# Designing a minibinder for a DnaA C-terminal domain protein

A glutamate on one of the target's helices is ringed by side chains from both helices of a 75-residue minibinder. It lies in an acidic site with scattered nonpolar patches, on the chromosomal replication initiator DnaA C-terminal domain-containing protein of Adlercreutzia equolifaciens.

Target sequence: MEFAERCDIADAIVGAVGERFGVRPEEMMDHQQEASMVSARQVAIYLCVEFAQLSPCEVGEQFDCDCLNVLHSVSAVELHLREDKEFAQTIGGLIGELRTEYGVPLRIVQ

Starting binder: PSPEERRRLRRRIAELKREQLPLFAEAGELREKIAEAAGRDPEAFAYYSARYADVREKIKKVRKEYLRAKYELAQ

Folding the sequences together gives this model.
Amino acid sequence: MEFAERCDIADAIVGAVGERFGVRPEEMMDHQQEASMVSARQVAIYLCVEFAQLSPCEVGEQFDCDCLNVLHSVSAVELHLREDKEFAQTIGGLIGELRTEYGVPLRIVQ
Amino acid sequence: PSPEERRRLRRRIAELKREQLPLFAEAGELREKIAEAAGRDPEAFAYYSARYADVREKIKKVRKEYLRAKYELAQ
């Protein structure tokens, strides 16, 4: 998959997460203090790493954070998914929407 | 947005999208040069790190405007 196509998938993820969490997509470029905005940014980062086929450093450039903070965000979301069934349902629904409504090809992670 | 505003937004979105790809490519090249210089050439390391910071700042500015324009178009 070409890099430009991976960026298109990342853009779709940002839009969908922003809509689901009630956060404007451009605000995900900034560090946020409000918990809901922090969660939206972390979820967008997580989905870009897991489904857009971008490396942590590439995702960091998309969101203006360093590679290590990207990995931290992925871990935080993974922990939250395991501990909170309602959160997991929300993210699962979001993944389903991205796959079917926006035409985002979901990669099977090896 | 009005039909005229929507056409303006589409043009601006296309411009900003074209600006991003070369910036991402440059960032990737600079990451490689930084990795090559690390622990070997302190002057090159400092030079490429400063350029990388400049590219990162350009990416941030372009992406914020791009994502805002896409949001406005979707309203």

Every structure and outcome here comes from computation, not from measurement. Each trial makes substitutions in the baseline, the best binder so far.

## Trial 1: K60F

Problem: Binder K60, on helix 2, forms salt bridges with target D30 and D64. Does K60F weaken predicted binding?

Solution: No, it is about the same, and the baseline stays. F60 rests against target M29 and D64, so added packing may offset the lost charge pairing.

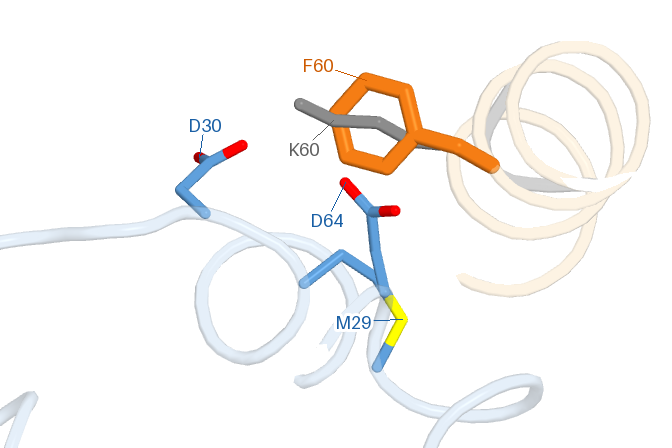
K60F beside target M29, D30 and D64, with the old side chain gray, the new one orange and target residues blue. In every panel, a dashed line is a polar contact in that particular model; the text counts only contacts that most of the models share.

## Trial 2: R56E

Problem: Binder R56, on helix 2, touches target E61, pairs with D64 and hydrogen-bonds to the C65 backbone. Is predicted binding up, down or flat after R56E?

Solution: Far down, with no reliable bound arrangement. The acidic neighbors that suit arginine probably repel glutamate.

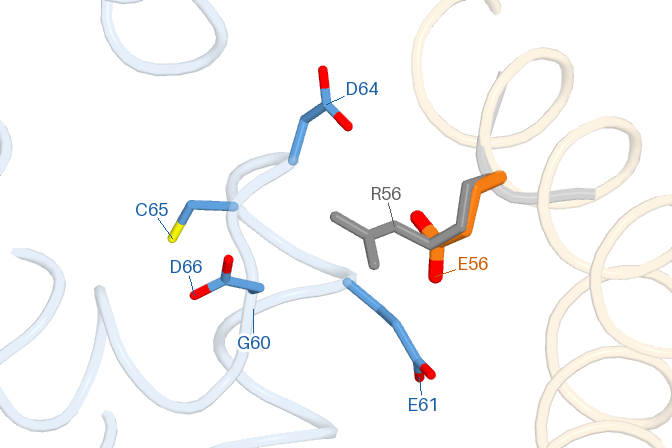
R56E overlaid on the baseline pose, near target E61, D64 and C65.

## Trial 3: Y66H

Problem: Binder Y66, on helix 2, lies against target D11 and hydrogen-bonds to it. How does Y66H affect computed affinity?

Solution: It has no discernible effect, so Y66 stays. Histidine only grazes target D11, but binder K70 gains a salt bridge to that aspartate, perhaps compensating.

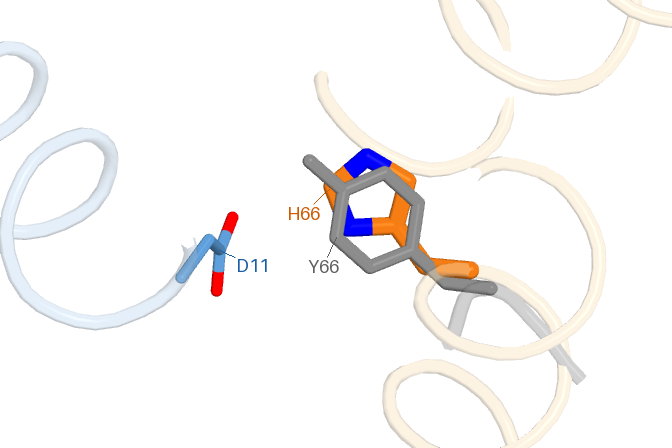
Y66H beside target D11.

## Trial 4: Y66E

Problem: Y66E replaces the same tyrosine, the hydrogen-bond partner of target D11. Is the binder predicted to be less effective?

Solution: Yes, far less, and its placement becomes uncertain. A carboxylate facing target D11 likely brings repulsion that histidine avoids.

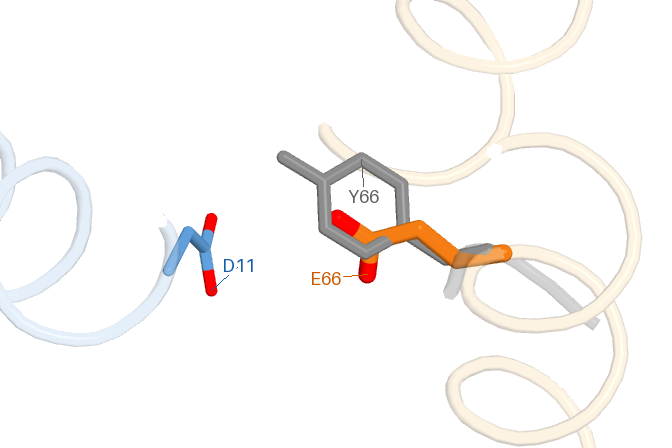
Y66E overlaid on the baseline pose, beside target D11.

## Trial 5: R68L

Problem: Binder R68, on helix 2, leans on target E26. Does modelled binding rise, fall or hold with R68L?

Solution: It falls. Leucine still touches target E26, but binder K60 loses its salt bridge to target D30. Removing a positive charge may reduce attraction to this acidic surface.

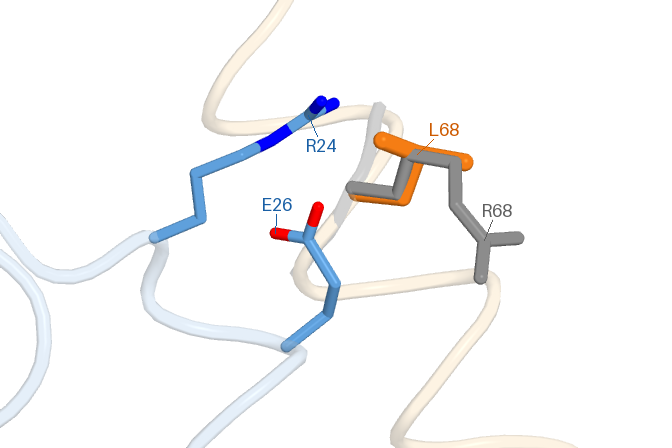
R68L beside target R24 and E26.

## Trial 6: L21Y/F24S

Problem: On binder helix 1, L21 contacts target F3 and A4, while F24 nestles among target F3, C7, E61 and Q62. What does L21Y/F24S do to expected affinity?

Solution: It decreases sharply, and no dependable complex emerges. Tyrosine may crowd the patch or serine may leave a hollow, but this trial cannot separate them.

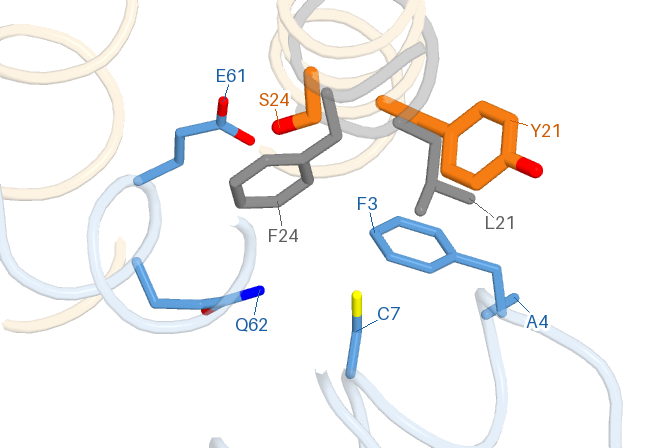
L21Y/F24S overlaid on the baseline pose, with target F3, A4, C7, E61 and Q62.

## Trial 7: K17R/K60N

Problem: Binder K17, on helix 1, pairs with target D8, and binder K60 with target D30 and D64. Does K17R/K60N impair predicted binding?

Solution: Yes, severely, leaving the docking unresolved. Asparagine offers neither lysine's charge nor phenylalanine's broad surface, a plausible cause, though the bulkier R17 could also contribute.

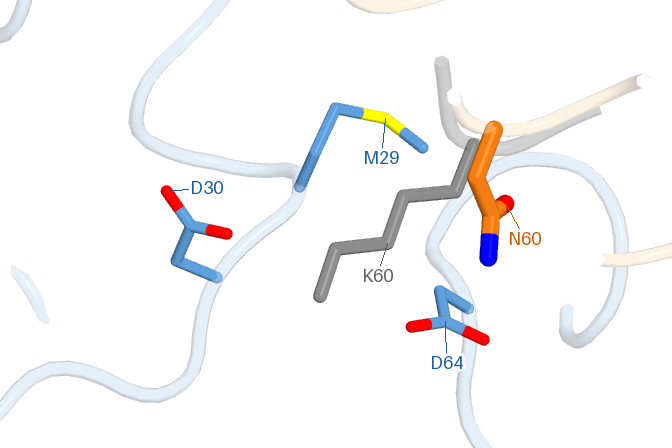
K60N overlaid on the baseline pose, near target M29, D30 and D64.

## Trial 8: F24L

Problem: F24L alone replaces the binder ring that meets target F3, C7, E61 and Q62. Is computed binding up, down or flat?

Solution: Far down, without a trustworthy pose. Leucine is also hydrophobic, so this position seems to need the size or flat shape of the ring.

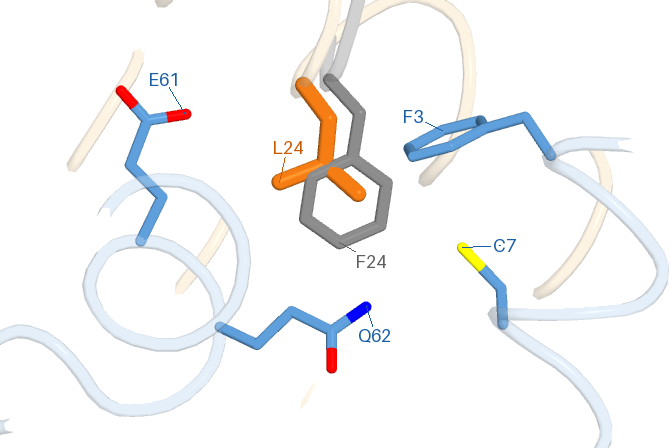
F24L among target F3, C7, E61 and Q62.

## Trial 9: Y66F

Problem: Y66F removes the hydroxyl from the binder tyrosine that touches and hydrogen-bonds to target D11. What happens to predicted affinity?

Solution: It increases, and Y66F enters the baseline. The ring still lies against target D11. The hydrogen bond may not have repaid the cost of stripping water from the hydroxyl.

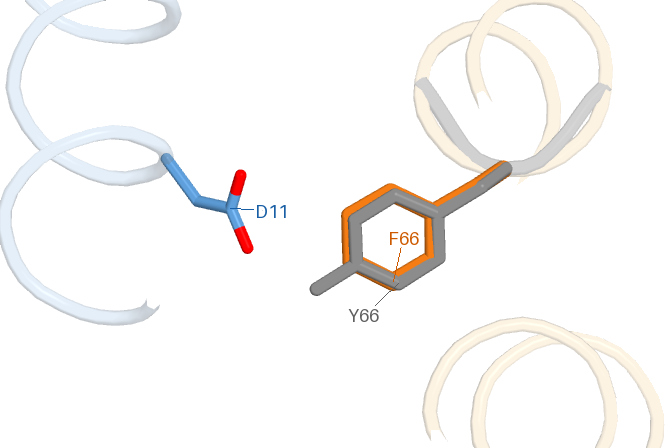
Y66F beside target D11.

## Trial 10: R31K

Problem: Binder R31, on helix 1, touches target C57 and forms a salt bridge with E61. Is R31K expected to make the binder less effective?

Solution: Yes, much less, with no convincing fit. The charge is preserved, so arginine's longer reach or forked hydrogen-bonding tip probably matters.

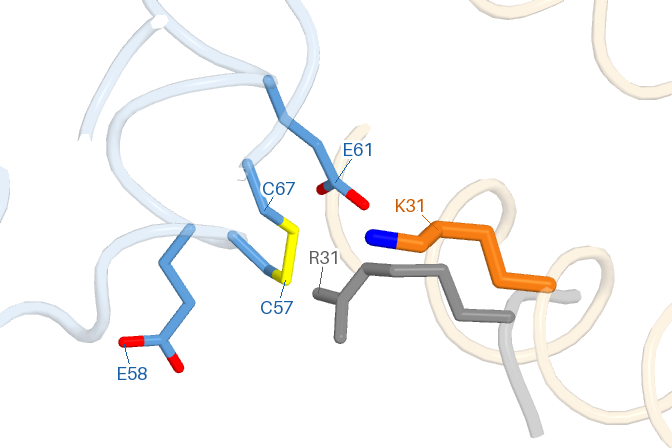
R31K near target C57, E58 and E61.

## Trial 11: R63E/K64M

Problem: On binder helix 2, R63 pairs with target D11 and hydrogen-bonds to Q62. Binder K64 touches target M29 and pairs with D30. Which way does R63E/K64M move modelled binding?

Solution: Steeply down, and the bound geometry is uncertain. Reversing the charge beside target D11 is a likely cause, although losing the lysine may count too.

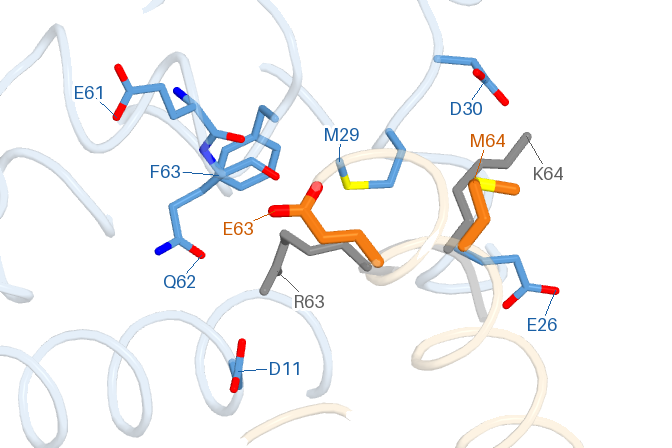
R63E/K64M overlaid on the baseline pose, near target D11, M29, D30 and Q62.

## Trial 12: E57K/K60H/Y71W

Problem: Along binder helix 2, E57 makes no lasting target contact, K60 pairs with target D30 and D64, and Y71 covers target R24 and P25. How does E57K/K60H/Y71W affect computed affinity?

Solution: It increases, and all three substitutions join the baseline. H60 sits against target M29 and D64, hydrogen-bonding to D30 and the M29 backbone, and binder K64 adds packing against target D30. W71 keeps the tyrosine's partners. K57 finds no steady partner but may improve the overall charge match. The credit cannot be divided among them.

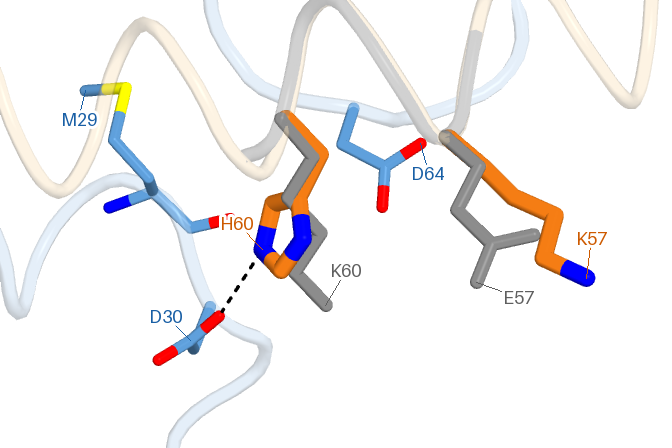
K60H and E57K, with target M29, D30 and D64.

## Trial 13: R31T/K64Y/F66N

Problem: Binder R31 engages target C57 and E61, binder K64 meets target E26, M29 and D30, and binder F66 touches target D11. Does R31T/K64Y/F66N weaken predicted binding?

Solution: Yes, greatly, and no clear binding mode remains. Since even lysine is a poor stand-in for R31, the short threonine could suffice to explain this, but the other substitutions may add to it.

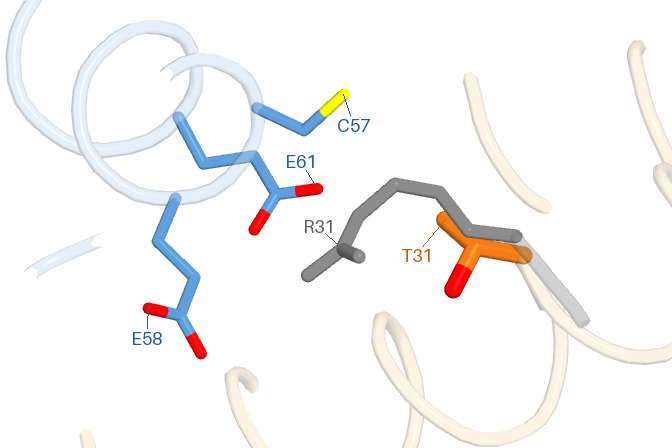
R31T overlaid on the baseline pose, near target C57, E58 and E61.

## Trial 14: L67A

Problem: Binder L67, on helix 2, tucks among target V14, P25, E26 and M29. Is expected binding up, down or flat after L67A?

Solution: Far down. Alanine reaches only target P25. Binder H60 gains contact with target F63, but on helix 1, L21 loses target A4, and F24 and A27 lose target E61. Emptying this largely nonpolar pocket seems to shift the whole binder.

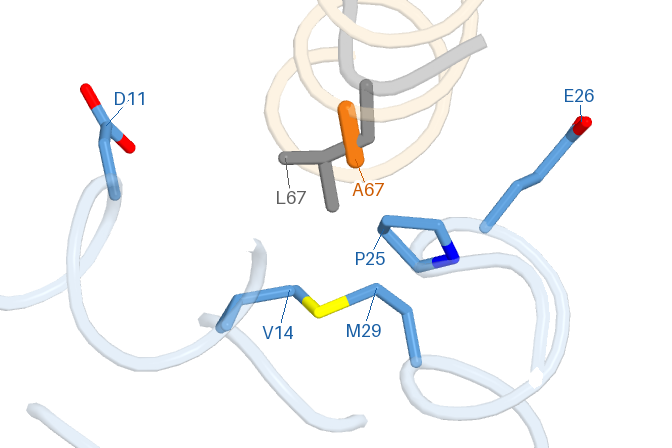
L67A among target D11, V14, P25, E26 and M29.

## Trial 15: K64H/K70N

Problem: Binder K64 touches target E26 and M29 and pairs with D30. Binder K70, also on helix 2, just brushes target D11. What does K64H/K70N do to modelled affinity?

Solution: It decreases. H64 retains target E26, loses M29 and trades the D30 salt bridge for a hydrogen bond. N70 makes no stable contact. Lost positive charge at either position may be responsible.

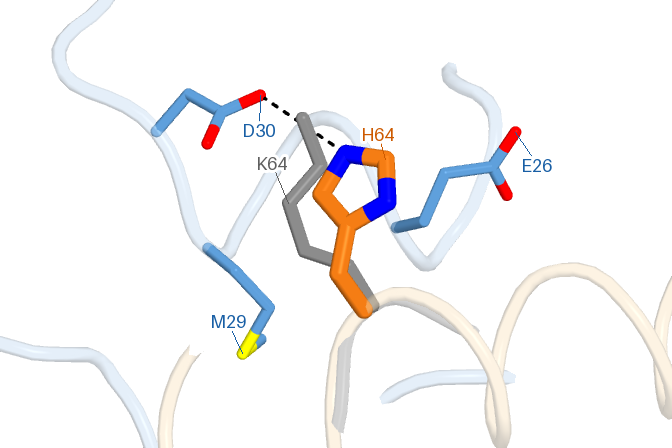
K64H beside target E26, M29 and D30.

## Trial 16: F24N/H60N

Problem: Binder F24 sits among target F3, C7, E61 and Q62, while binder H60 engages target M29, D30 and D64. Is F24N/H60N predicted to bind less effectively?

Solution: Yes, far less, with no credible placement. Losing the F24 ring probably hurts, as it does in trial 8. The share due to H60N is unknown.

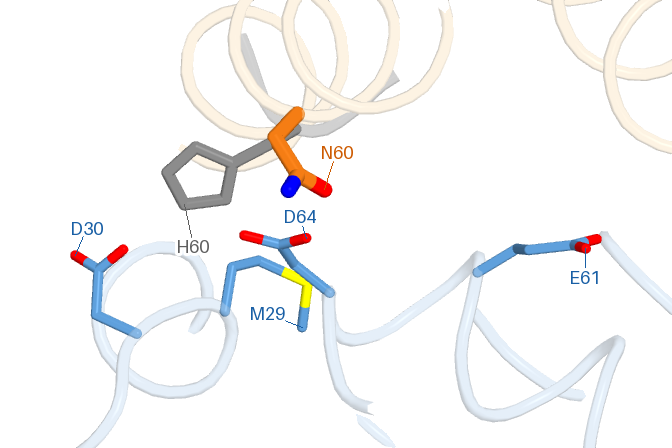
H60N overlaid on the baseline pose, near target M29, D30, E61 and D64.

## Trial 17: F45Y/F66L

Problem: On binder helix 2, F45 has no consistent target contact and F66 rests on target D11. Does computed binding rise, fall or hold with F45Y/F66L?

Solution: It rises, and both substitutions enter the baseline. Y45 still has no regular partner and L66 scarcely reaches target D11. Binder L67 and K70 now press against that aspartate, K70 with a salt bridge, while binder R56 loses its hydrogen bond to target C65. The smaller leucine may let its neighbors close in, though an effect of F45Y cannot be excluded.

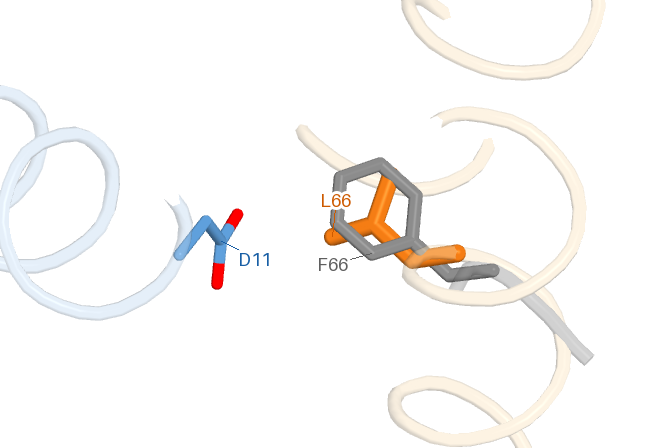
F66L beside target D11.

## Trial 18: I59F/R63Q

Problem: Binder I59, on helix 2, touches target E61. Binder R63 pairs with target D11 and hydrogen-bonds to the side chain and backbone of Q62. How does I59F/R63Q affect predicted affinity?

Solution: It decreases greatly, and the baseline stands. F59 spreads across target F3, E61 and Q62. Q63 replaces the salt bridge to target D11 with a hydrogen bond and merely touches Q62. Helix 1 gains contacts with target E58, but binder L21 loses target A4 and binder F24 loses target C7 and E61. Crowding by the new ring, loss of the arginine or both may be responsible.

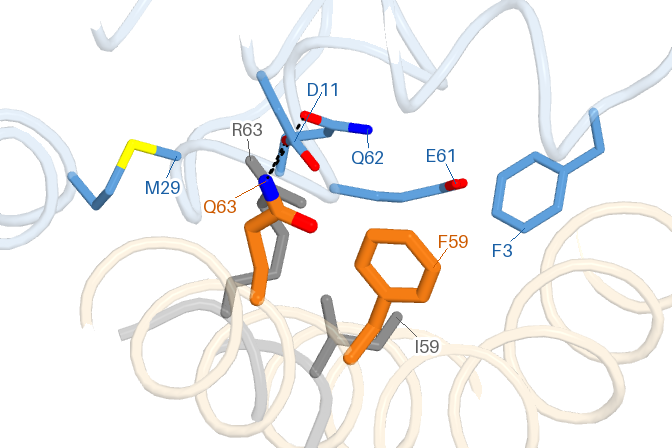
I59F/R63Q near target F3, D11, M29, E61 and Q62.

## What does this target want from a binder?

The best design comes from trial 17. It carries F45Y/E57K/K60H/Y66L/Y71W and is predicted to bind far better than the start, with a confidently modelled interface.

Final binder: PSPEERRRLRRRIAELKREQLPLFAEAGELREKIAEAAGRDPEAYAYYSARYADVRKKIHKVRKELLRAKWELAQ

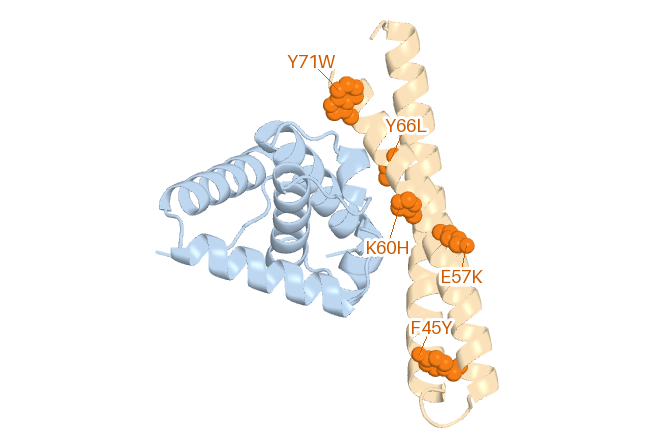
The final complex, with the target pale blue, the binder pale orange and side chains that differ from the start as orange spheres.

The predictions favor hydrophobic anchors surrounded by positive charge. The binder's anchors are an aromatic ring at 24, against target F3 and C7, and a leucine-sized side chain at 67, against target V14, P25 and M29. Arginines at binder 31, 56 and 63 meet target E61, D64 and D11, respectively, although R63 is only ever changed alongside another residue. Positive charge also appears useful at binder 68, and perhaps at 64 and 70.

Other binder positions allow more choice. Position 60 accepts lysine, phenylalanine or histidine, while both variants with asparagine there fare poorly. Position 66 does best with a nonpolar side chain and needs no hydrogen bond, and 71 accommodates tyrosine or tryptophan.

The predictions argue against facing the target's carboxylates with acidic residues, shrinking the anchors, or assuming that a similar side chain will do: both F24L and R31K sharply reduce computed binding.